# A nanobody against a bacterial NIPSNAP family protein

The starting design was a 117-residue nanobody that lay across a helix, a loop and the neighbouring strands of a bacterial NIPSNAP family protein.

Target sequence: MTAMSERIFELRTYVTNPGKLAALHRRFREHTLGLFERHGMEVVGFFTPTEGPDAERTLIYLLAFPDRATADQAWQNFRTDPDWIKAKDESEVDGPLMERIESQFLDPTDYSPVR

Starting nanobody, numbered sequentially rather than by an antibody scheme: QVQLVESGGGLVQAGGSLRLSCAASGITISIFDMAWYRQDPGKQRALVARISSRGIIFYDDSVKGRFTISRDNAKNTVHLQMNSLKPEDTAVYYCNAQDALTDKFYWGQGTQVTVSS

A model of the two together, with the target as the first chain:
């Protein structure tokens, strides 16, 4: 087995303000997915918890990047994209969506089927 | 290294006005969502007003029409104009800066607002 490239992953957990998860899902469907593709940000998956105190307000997703510098640059490009800025502002006319965002960068283990 | 310093709080009679100011250093607020929160004794901090990096404003229903949030990116400051103050507005008020894409939350030390009858 040859390591042609070593990817890193970023696990992101979005916890919305009460009643805002549907609006967050809509922003992802209508805007965020396309913006991730535009900026070369590979999505591994999107998930919601099946249980727990914040399950009804939580979106979890995993991104893959070639390395940390690429991840940092992709997020900077995403942050300044006029289409992202417009989508965020439109989604928040009735108040902020997010209560909390968590982010953790990860190296895959040698036994991980996702590498 | 990041500091948010609130000022402008104090004691005021009901019906009066105060202007809170928040001066930021160590960050450039132009890319941050800025907000004012309040904290009552024994309670969690509650959002009062928020202004996005692009100027989209949100107010809690209890302050709509009485409070105005504004930002001055050139001076790196945020303000809360508080008019028609009520005793129920008595609280510690905190300035907050939040990055829209990360969990970076910065808080000031708070300024006391006390509204007497």
């Amino acid at each position: 087995m040859t390591a042609m490239s070593e990817r890193i992953f970023e696990l992101r957990t979005y916890v919305t303000n009460p009643g805002k998860l549907a609006a967050l899902h809509r922003r992802f469907r209508e805007h965020t997915l396309g913006l991730f593709e535009r900026h070369g940000m590979e999505v591994v998956g999107f998930f919601t918890p099946t249980e727990g105190p914040d399950a009804e307000r939580t979106l979890i997703y995993l991104l893959a990047f070639p390395d940390r510098a690429t991840a940092d640059q992709a997020w900077q490009n995403f942050r300044t994209d006029p289409d992202w800025i417009k989508a965020k502002d439109e989604s928040e006319v009735d108040g902020p969506l997010m209560e909390r965002i968590e982010s953790q960068f990860l190296d895959p283990t040698d036994y991980s089927p996702v590498r | 290294q990041v500091q948010l310093v609130e000022s402008g709080g104090g004691l005021v009679q009901a019906g009066g006005s105060l202007r809170l100011s928040c001066a930021a250093s160590g960050i450039t607020i132009s890319i941050f969502d800025m907000a004012w929160y309040r904290q009552d004794p024994g309670k969690q901090r509650a959002l009062v007003a928020r202004i996005s990096s692009r100027g989209i404003i949100f107010y809690d229903d209890s302050v709509k029409g009485r409070f105005t949030i504004s930002r001055d990116n050139a001076k790196n400051t945020v303000h809360l104009q508080m008019n028609s103050l009520k005793p129920e507005d008595t609280a510690v008020y905190y300035c907050n800066a939040q990055d829209a894409l990360t969990d970076k939350f910065y808080w000031g030390q708070g300024t006391q607002v006390t509204v007497s009858s």

Binder Asp33 in CDR1 and Arg50 in CDR2 formed salt bridges with target Lys88 and Glu92, respectively. Binder Arg54 and Ile56 rested on the same helix, while Leu47 and Phe58 covered the loop around target Pro96. In CDR3, Asp99 paired with target Arg79, and Leu101 nestled among target Trp75, Phe78, Arg79 and Trp84.

All structures and binding changes described here came from computation, not from laboratory measurement. Each variant was made from, and compared with, the best design up to that point, called the reference.

## The edges of the interface

The first variant combined D33T, F58H and D103Y. Binder Asp33 had paired with target Lys88, Phe58 had covered the target's Asp94–Pro96 loop, and Asp103 had only grazed target Ile101 and Glu102. Predicted affinity decreased sharply, and no reliable pose emerged. Losing a salt bridge while altering the loop contact may have been too much, but the edits could not be judged separately.

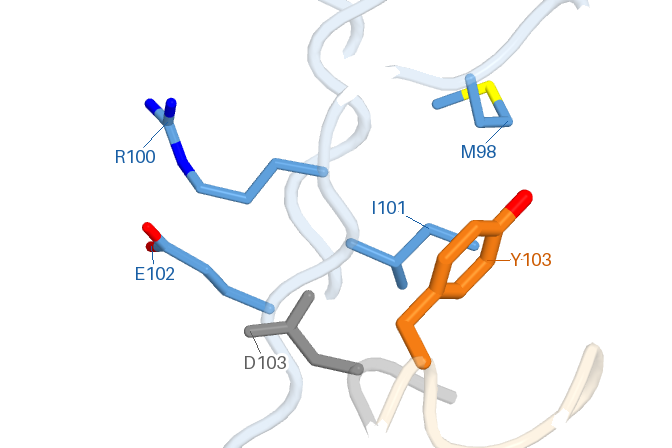
D103Y laid onto the reference pose near target Arg100, Ile101 and Glu102, with the old side chain gray, the new one orange and target residues blue. Only one of the repeated predictions is pictured each time, with dashes for its possible hydrogen bonds; a bond that most other predictions lack is treated as absent in the text.

F105R replaced a CDR3 phenylalanine that lightly brushed target Glu99. Predicted affinity was essentially unchanged, and the edit was not kept. The arginine made the same faint contact and formed no salt bridge, suggesting that this position contributed little in the starting pose.

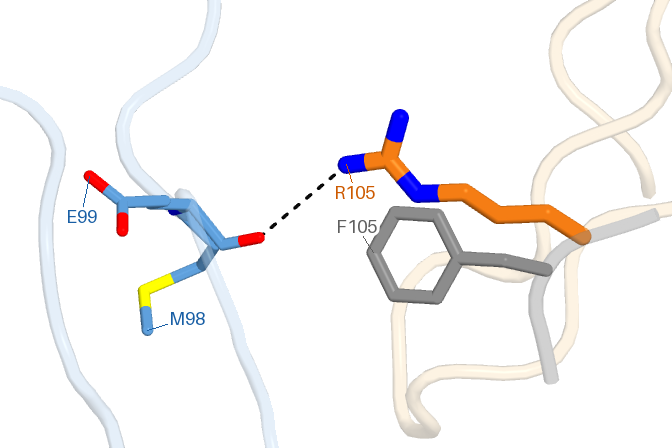
F105R beside target Met98 and Glu99.

D103M changed only the binder aspartate at the fringe of target Ile101 and Glu102. Predicted affinity decreased, and the nanobody could not be placed with confidence. The aspartate's sparse contacts did not explain this, although its charge may have suited a surface bearing target Arg12.

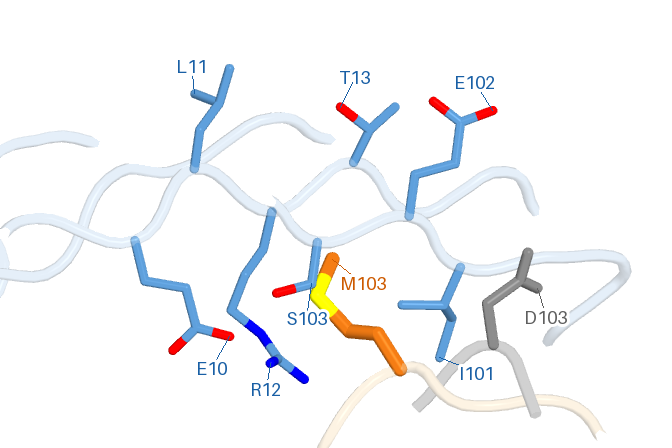
D103M near target Arg12, Ile101 and Glu102.

## CDR2 along the helix and loop

S52L enlarged a CDR2 serine that had scarcely reached target Lys88 and Asp89. Predicted affinity stayed about level, so the reference stood. The leucine packed against target Asp89, binder Arg54 gained a backbone hydrogen bond with that residue, and binder Ile31 met target Arg79. However, binder Leu47 and Phe58 lost contact with target Pro96 and Asp94, respectively, and binder Asp33 came near the like-charged target Asp89. Gains and losses apparently cancelled.

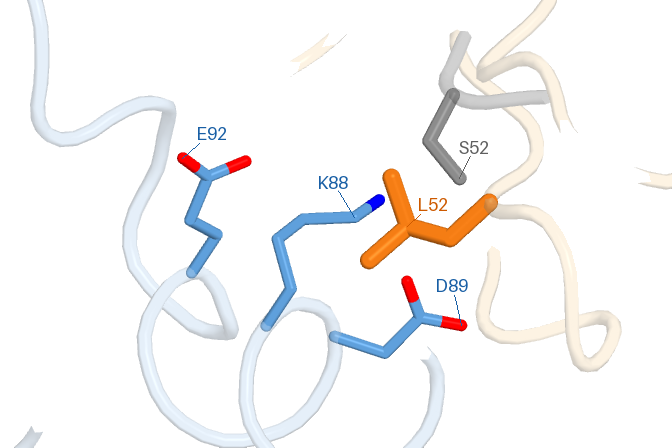
S52L beside target Lys88, Asp89 and Glu92.

I56K put a positive charge in place of the isoleucine resting on target Asp89. The result was a decrease in predicted affinity, with no dependable pose. A nearby acid did not guarantee a useful ion pair: the compact isoleucine may have packed better than a flexible lysine, which would also have added charge near binder Arg50 and Arg54.

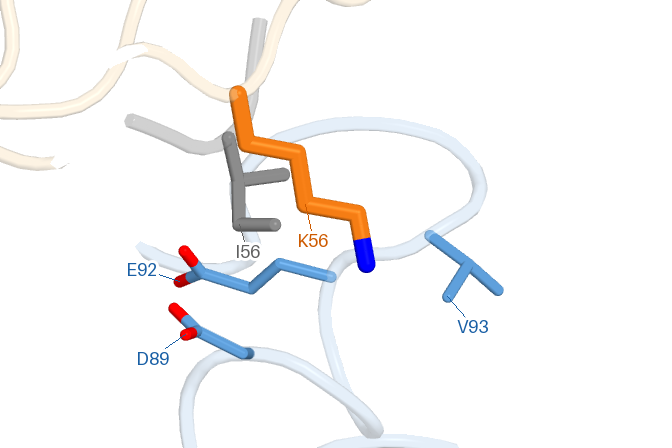
I56K near target Asp89, Glu92 and Val93.

F58Y added a hydroxyl to the binder ring lying over target Asp94, Gly95 and Pro96. Predicted affinity increased, and this variant became the reference. The tyrosine still packed on target Asp94 and Gly95, though no longer on Pro96. Glycine leaves the backbone exposed, which suits a flat ring, but no new hydrogen bond appeared to account for the gain.

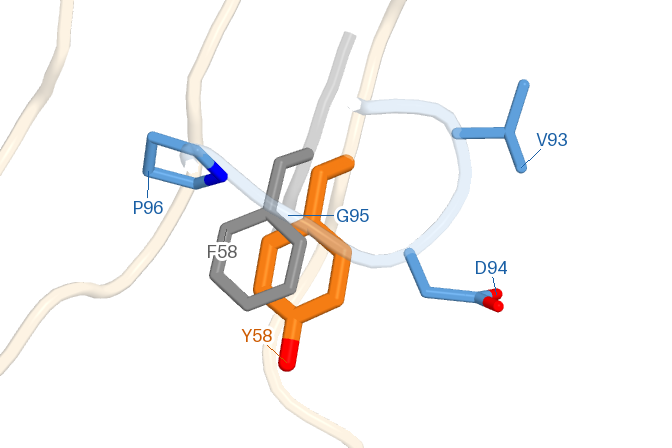
F58Y at the target loop from Val93 to Pro96.

## CDR3 between the helix and strands

F32L, D99N and A100P were introduced together. Binder Phe32 had made no lasting target contact, Asp99 had formed a salt bridge with target Arg79, and Ala100 had packed on target Lys88. Predicted affinity increased greatly, and all three edits were carried forward.

The pose shifted, yet Leu32 and Asn99 had no steady target partner, and Pro100 only skimmed target Arg79 and Lys88. The new interactions lay elsewhere: binder Asp103 formed salt bridges with target Arg12 and Arg79, and framework Tyr37 hydrogen-bonded to target Asn17. Binder Leu101 gave up its backbone hydrogen bond to target Arg12 and its packing on Trp75, while binder Gln98 lost a hydrogen bond to the backbone of target Met98. The edits probably acted by reshaping CDR3, though none could be credited alone.

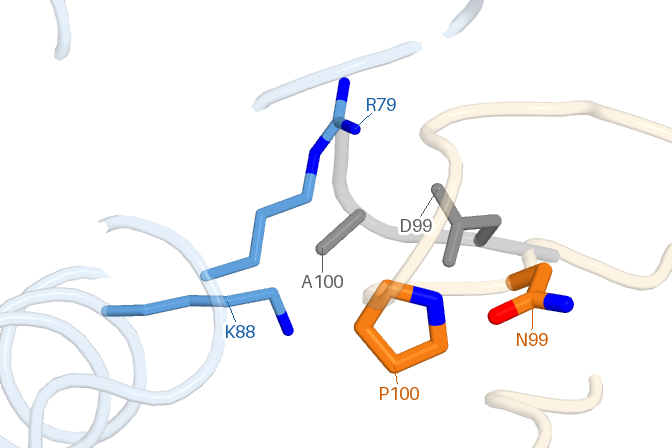
A100P and D99N near target Arg79 and Lys88.

F105L substituted a smaller, aliphatic side chain for the binder phenylalanine, which now lay along target Met98, Glu99, Arg100 and Ile101. A steep decrease in predicted affinity followed, and the pose became uncertain. Leucine was still hydrophobic, but presumably could not cover this stretch as a broad ring did. The earlier tolerance of arginine had belonged to a pose in which the position was hardly engaged.

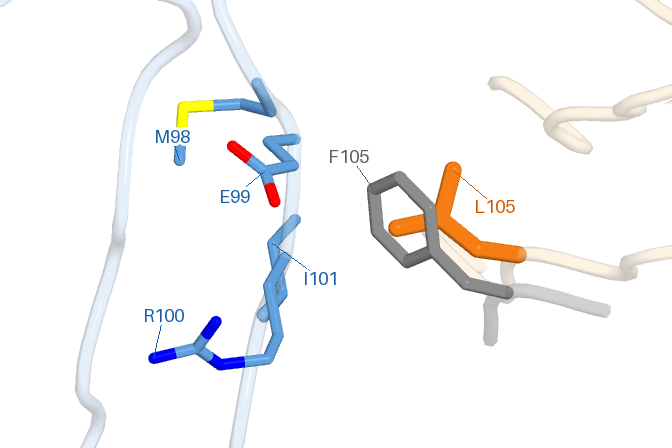
F105L beside target Met98, Glu99, Arg100 and Ile101.

L101P altered a CDR3 leucine left in only slight contact with target Arg79 and Thr80. Predicted affinity decreased. The proline nevertheless packed among target Trp75, Phe78, Arg79 and Trp84 and made a backbone hydrogen bond to Arg12, while binder Pro100 settled on target Lys88. These contacts recalled the starting design, so consecutive prolines may have forced the loop toward a less favorable arrangement.

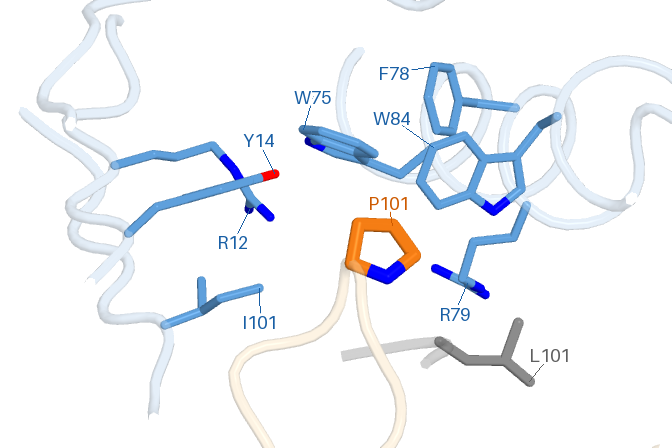
L101P near target Arg12, Trp75, Phe78, Arg79 and Trp84, with the reference laid onto the variant's pose.

Another variant joined I56V, T102H and D103S. Binder Ile56 had packed on target Asp89, Thr102 had grazed target Arg79, and Asp103 had bridged target Arg12 and Arg79 while touching Ile101. Predicted affinity decreased heavily, leaving no credible pose. Removing the charge between the arginines was a plausible cause, although the other edits may have contributed.

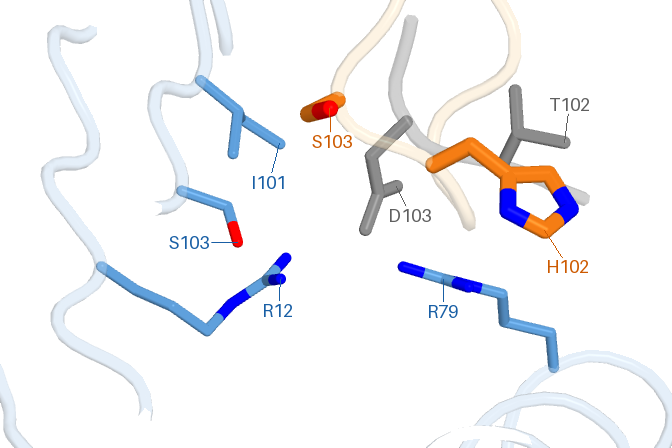
D103S and T102H laid onto the reference pose near target Arg12, Arg79 and Ile101.

L101I exchanged the leucine at the margin of target Arg79 and Thr80 for its isomer. The decrease in predicted affinity was large, even though the isoleucine made a backbone hydrogen bond to target Arg79. The contacts offered no explanation. Isoleucine branches next to the backbone and, like proline, may have restricted the shapes available to the loop.

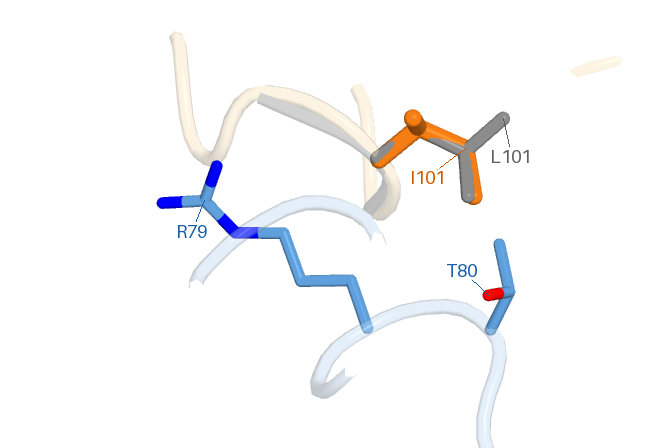
L101I beside target Arg79 and Thr80.

Q98Y placed an aromatic ring where a CDR3 glutamine had only just reached target Ile101. Predicted affinity increased, making this variant the reference. The tyrosine packed against target Ile101, which binder Asp103 and Phe105 also contacted. Its ring probably covered that hydrophobic side chain better than the polar amide had.

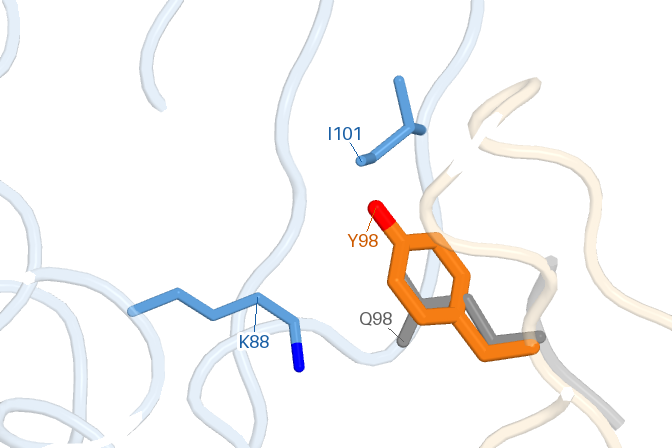
Q98Y near target Lys88 and Ile101.

## Rings and charges across the binding face

Y58F removed the hydroxyl from the binder ring on target Asp94 and Gly95. There was no appreciable change in predicted affinity, and tyrosine was retained. Phenylalanine packed on the same residues, suggesting that the ring supplied the contact and that tyrosine's earlier advantage depended on the surrounding design.

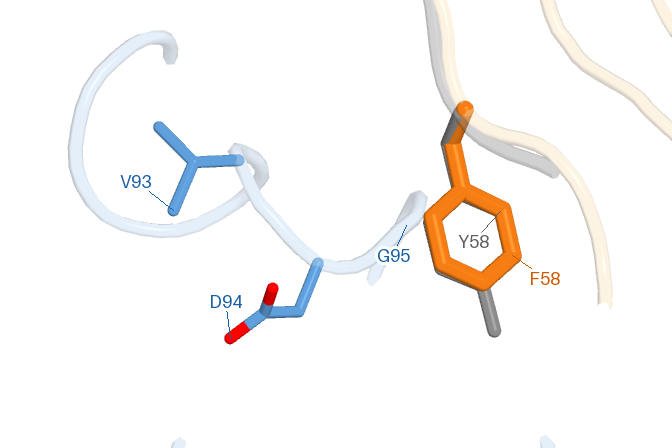
Y58F beside target Val93, Asp94 and Gly95.

R50K, Y58R and D103R came as a set. Binder Arg50 had paired with target Glu92 and packed on Pro96, Tyr58 had covered target Asp94 and Gly95, and Asp103 had engaged target Arg12, Arg79 and Ile101. Predicted affinity decreased markedly, and no trustworthy pose was found. An arginine facing target arginines would be expected to repel them, but the simultaneous CDR2 edits left the cause unresolved.

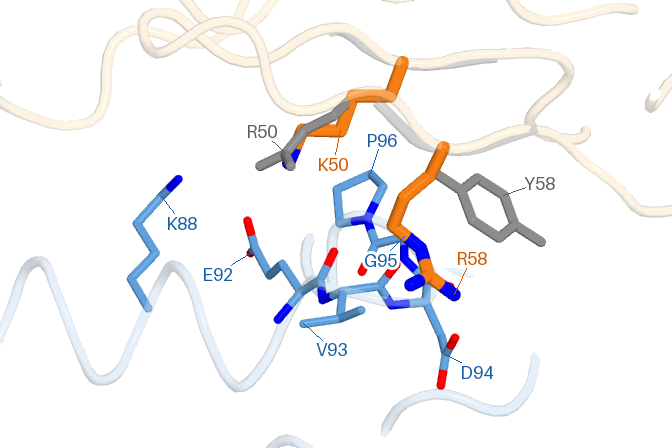
Y58R and R50K laid onto the reference pose near target Lys88, Glu92, Asp94, Gly95 and Pro96.

D103A trimmed the binder aspartate that paired with target Arg12 and Arg79 and packed on Ile101. This decreased predicted affinity. Alanine remained near the same residues but made only marginal contact and no salt bridges. As a single edit, it supported the inference that the carboxylate mattered here.

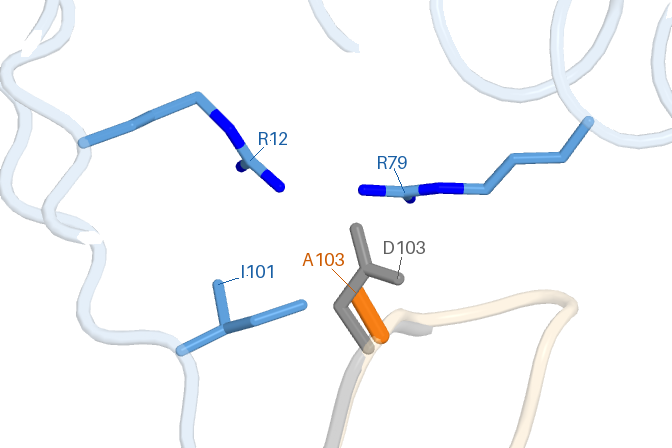
D103A among target Arg12, Arg79 and Ile101.

L101G removed the side chain of the binder leucine, whose contact in this reference was a backbone hydrogen bond to target Arg79. Predicted affinity held roughly steady, and leucine stayed. Glycine only brushed target Arg79, while binder Pro100 gained packing on target Lys88. Taken with the proline and isoleucine variants, this suggested that backbone freedom mattered more here than hydrophobic bulk.

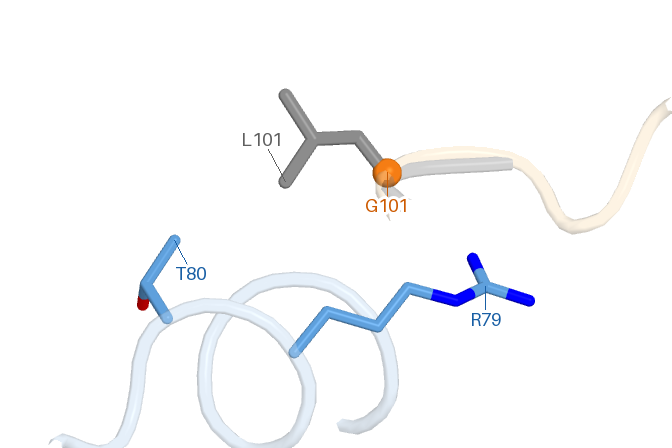
L101G beside target Arg79 and Thr80.

F105G stripped away the binder ring spanning target Met98 to Ile101. Predicted affinity decreased by a wide margin. Glycine kept no steady contact with the target, which, together with the leucine result, pointed to a need for a broad side chain in this pose.

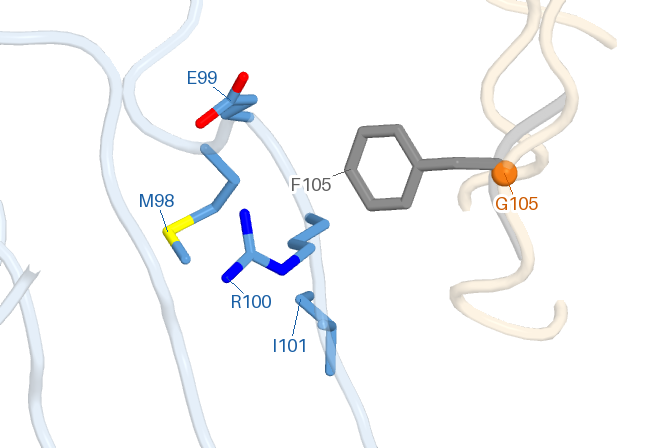
F105G beside target Met98, Glu99, Arg100 and Ile101.

R50L replaced the CDR2 arginine that paired with target Glu92, packed on Pro96 and sat near the like-charged Lys88. The variant showed decreased predicted affinity. Leucine kept the contact with target Pro96 but lost the salt bridge, and binder Tyr98 no longer packed on target Ile101. The ion pair had evidently been worth more than any relief from repulsion by target Lys88.

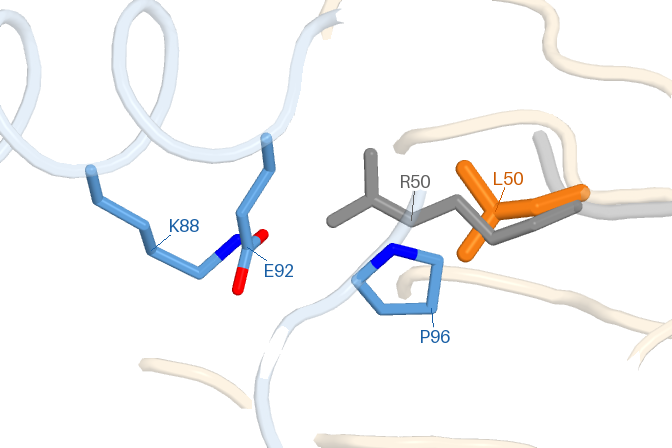
R50L near target Lys88, Glu92 and Pro96.

## The interface as a whole

The best design was the variant that introduced Q98Y, which also carried F32L, F58Y, D99N and A100P. Its interface was modelled with confidence, and its predicted affinity was far above that of the starting design.

Final sequence: QVQLVESGGGLVQAGGSLRLSCAASGITISILDMAWYRQDPGKQRALVARISSRGIIYYDDSVKGRFTISRDNAKNTVHLQMNSLKPEDTAVYYCNAYNPLTDKFYWGQGTQVTVSS

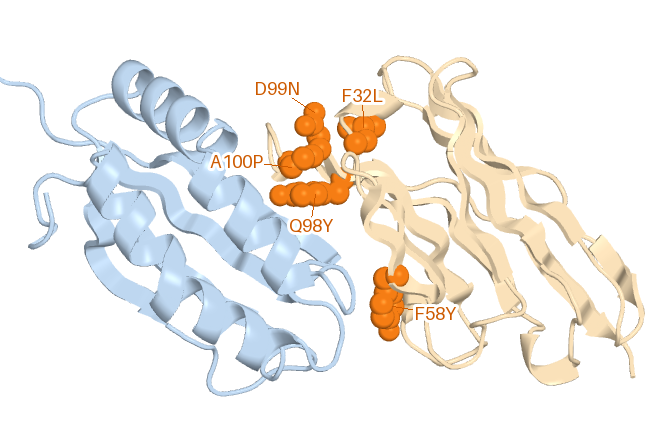
The whole final complex, with the target pale blue, the binder pale orange and the side chains that differ from the start as orange spheres.

The predictions favored matched charges combined with aromatic packing. At binder position 103, they favored aspartate between target Arg12 and Arg79, and at position 50, arginine against target Glu92 and Pro96. Phenylalanine at binder position 105 covered target Met98 to Ile101, with tyrosine at position 98 adding packing on target Ile101. Either tyrosine or phenylalanine served at binder position 58, over target Asp94 and Gly95, and isoleucine was preferred to lysine at position 56, against target Asp89. Binder Leu32, Asn99 and Pro100 were supported only as a group.

Binder Asp33 and Arg54 paired with target Lys88 and Asp89, respectively, while framework Tyr37 and Leu47 met target Asn17 and Pro96, though none was tested alone. The changes to avoid, according to the predictions, were removing the charge at binder position 50 or 103, shrinking the side chain at 105, and placing proline or isoleucine at 101, where leucine or glycine was tolerated.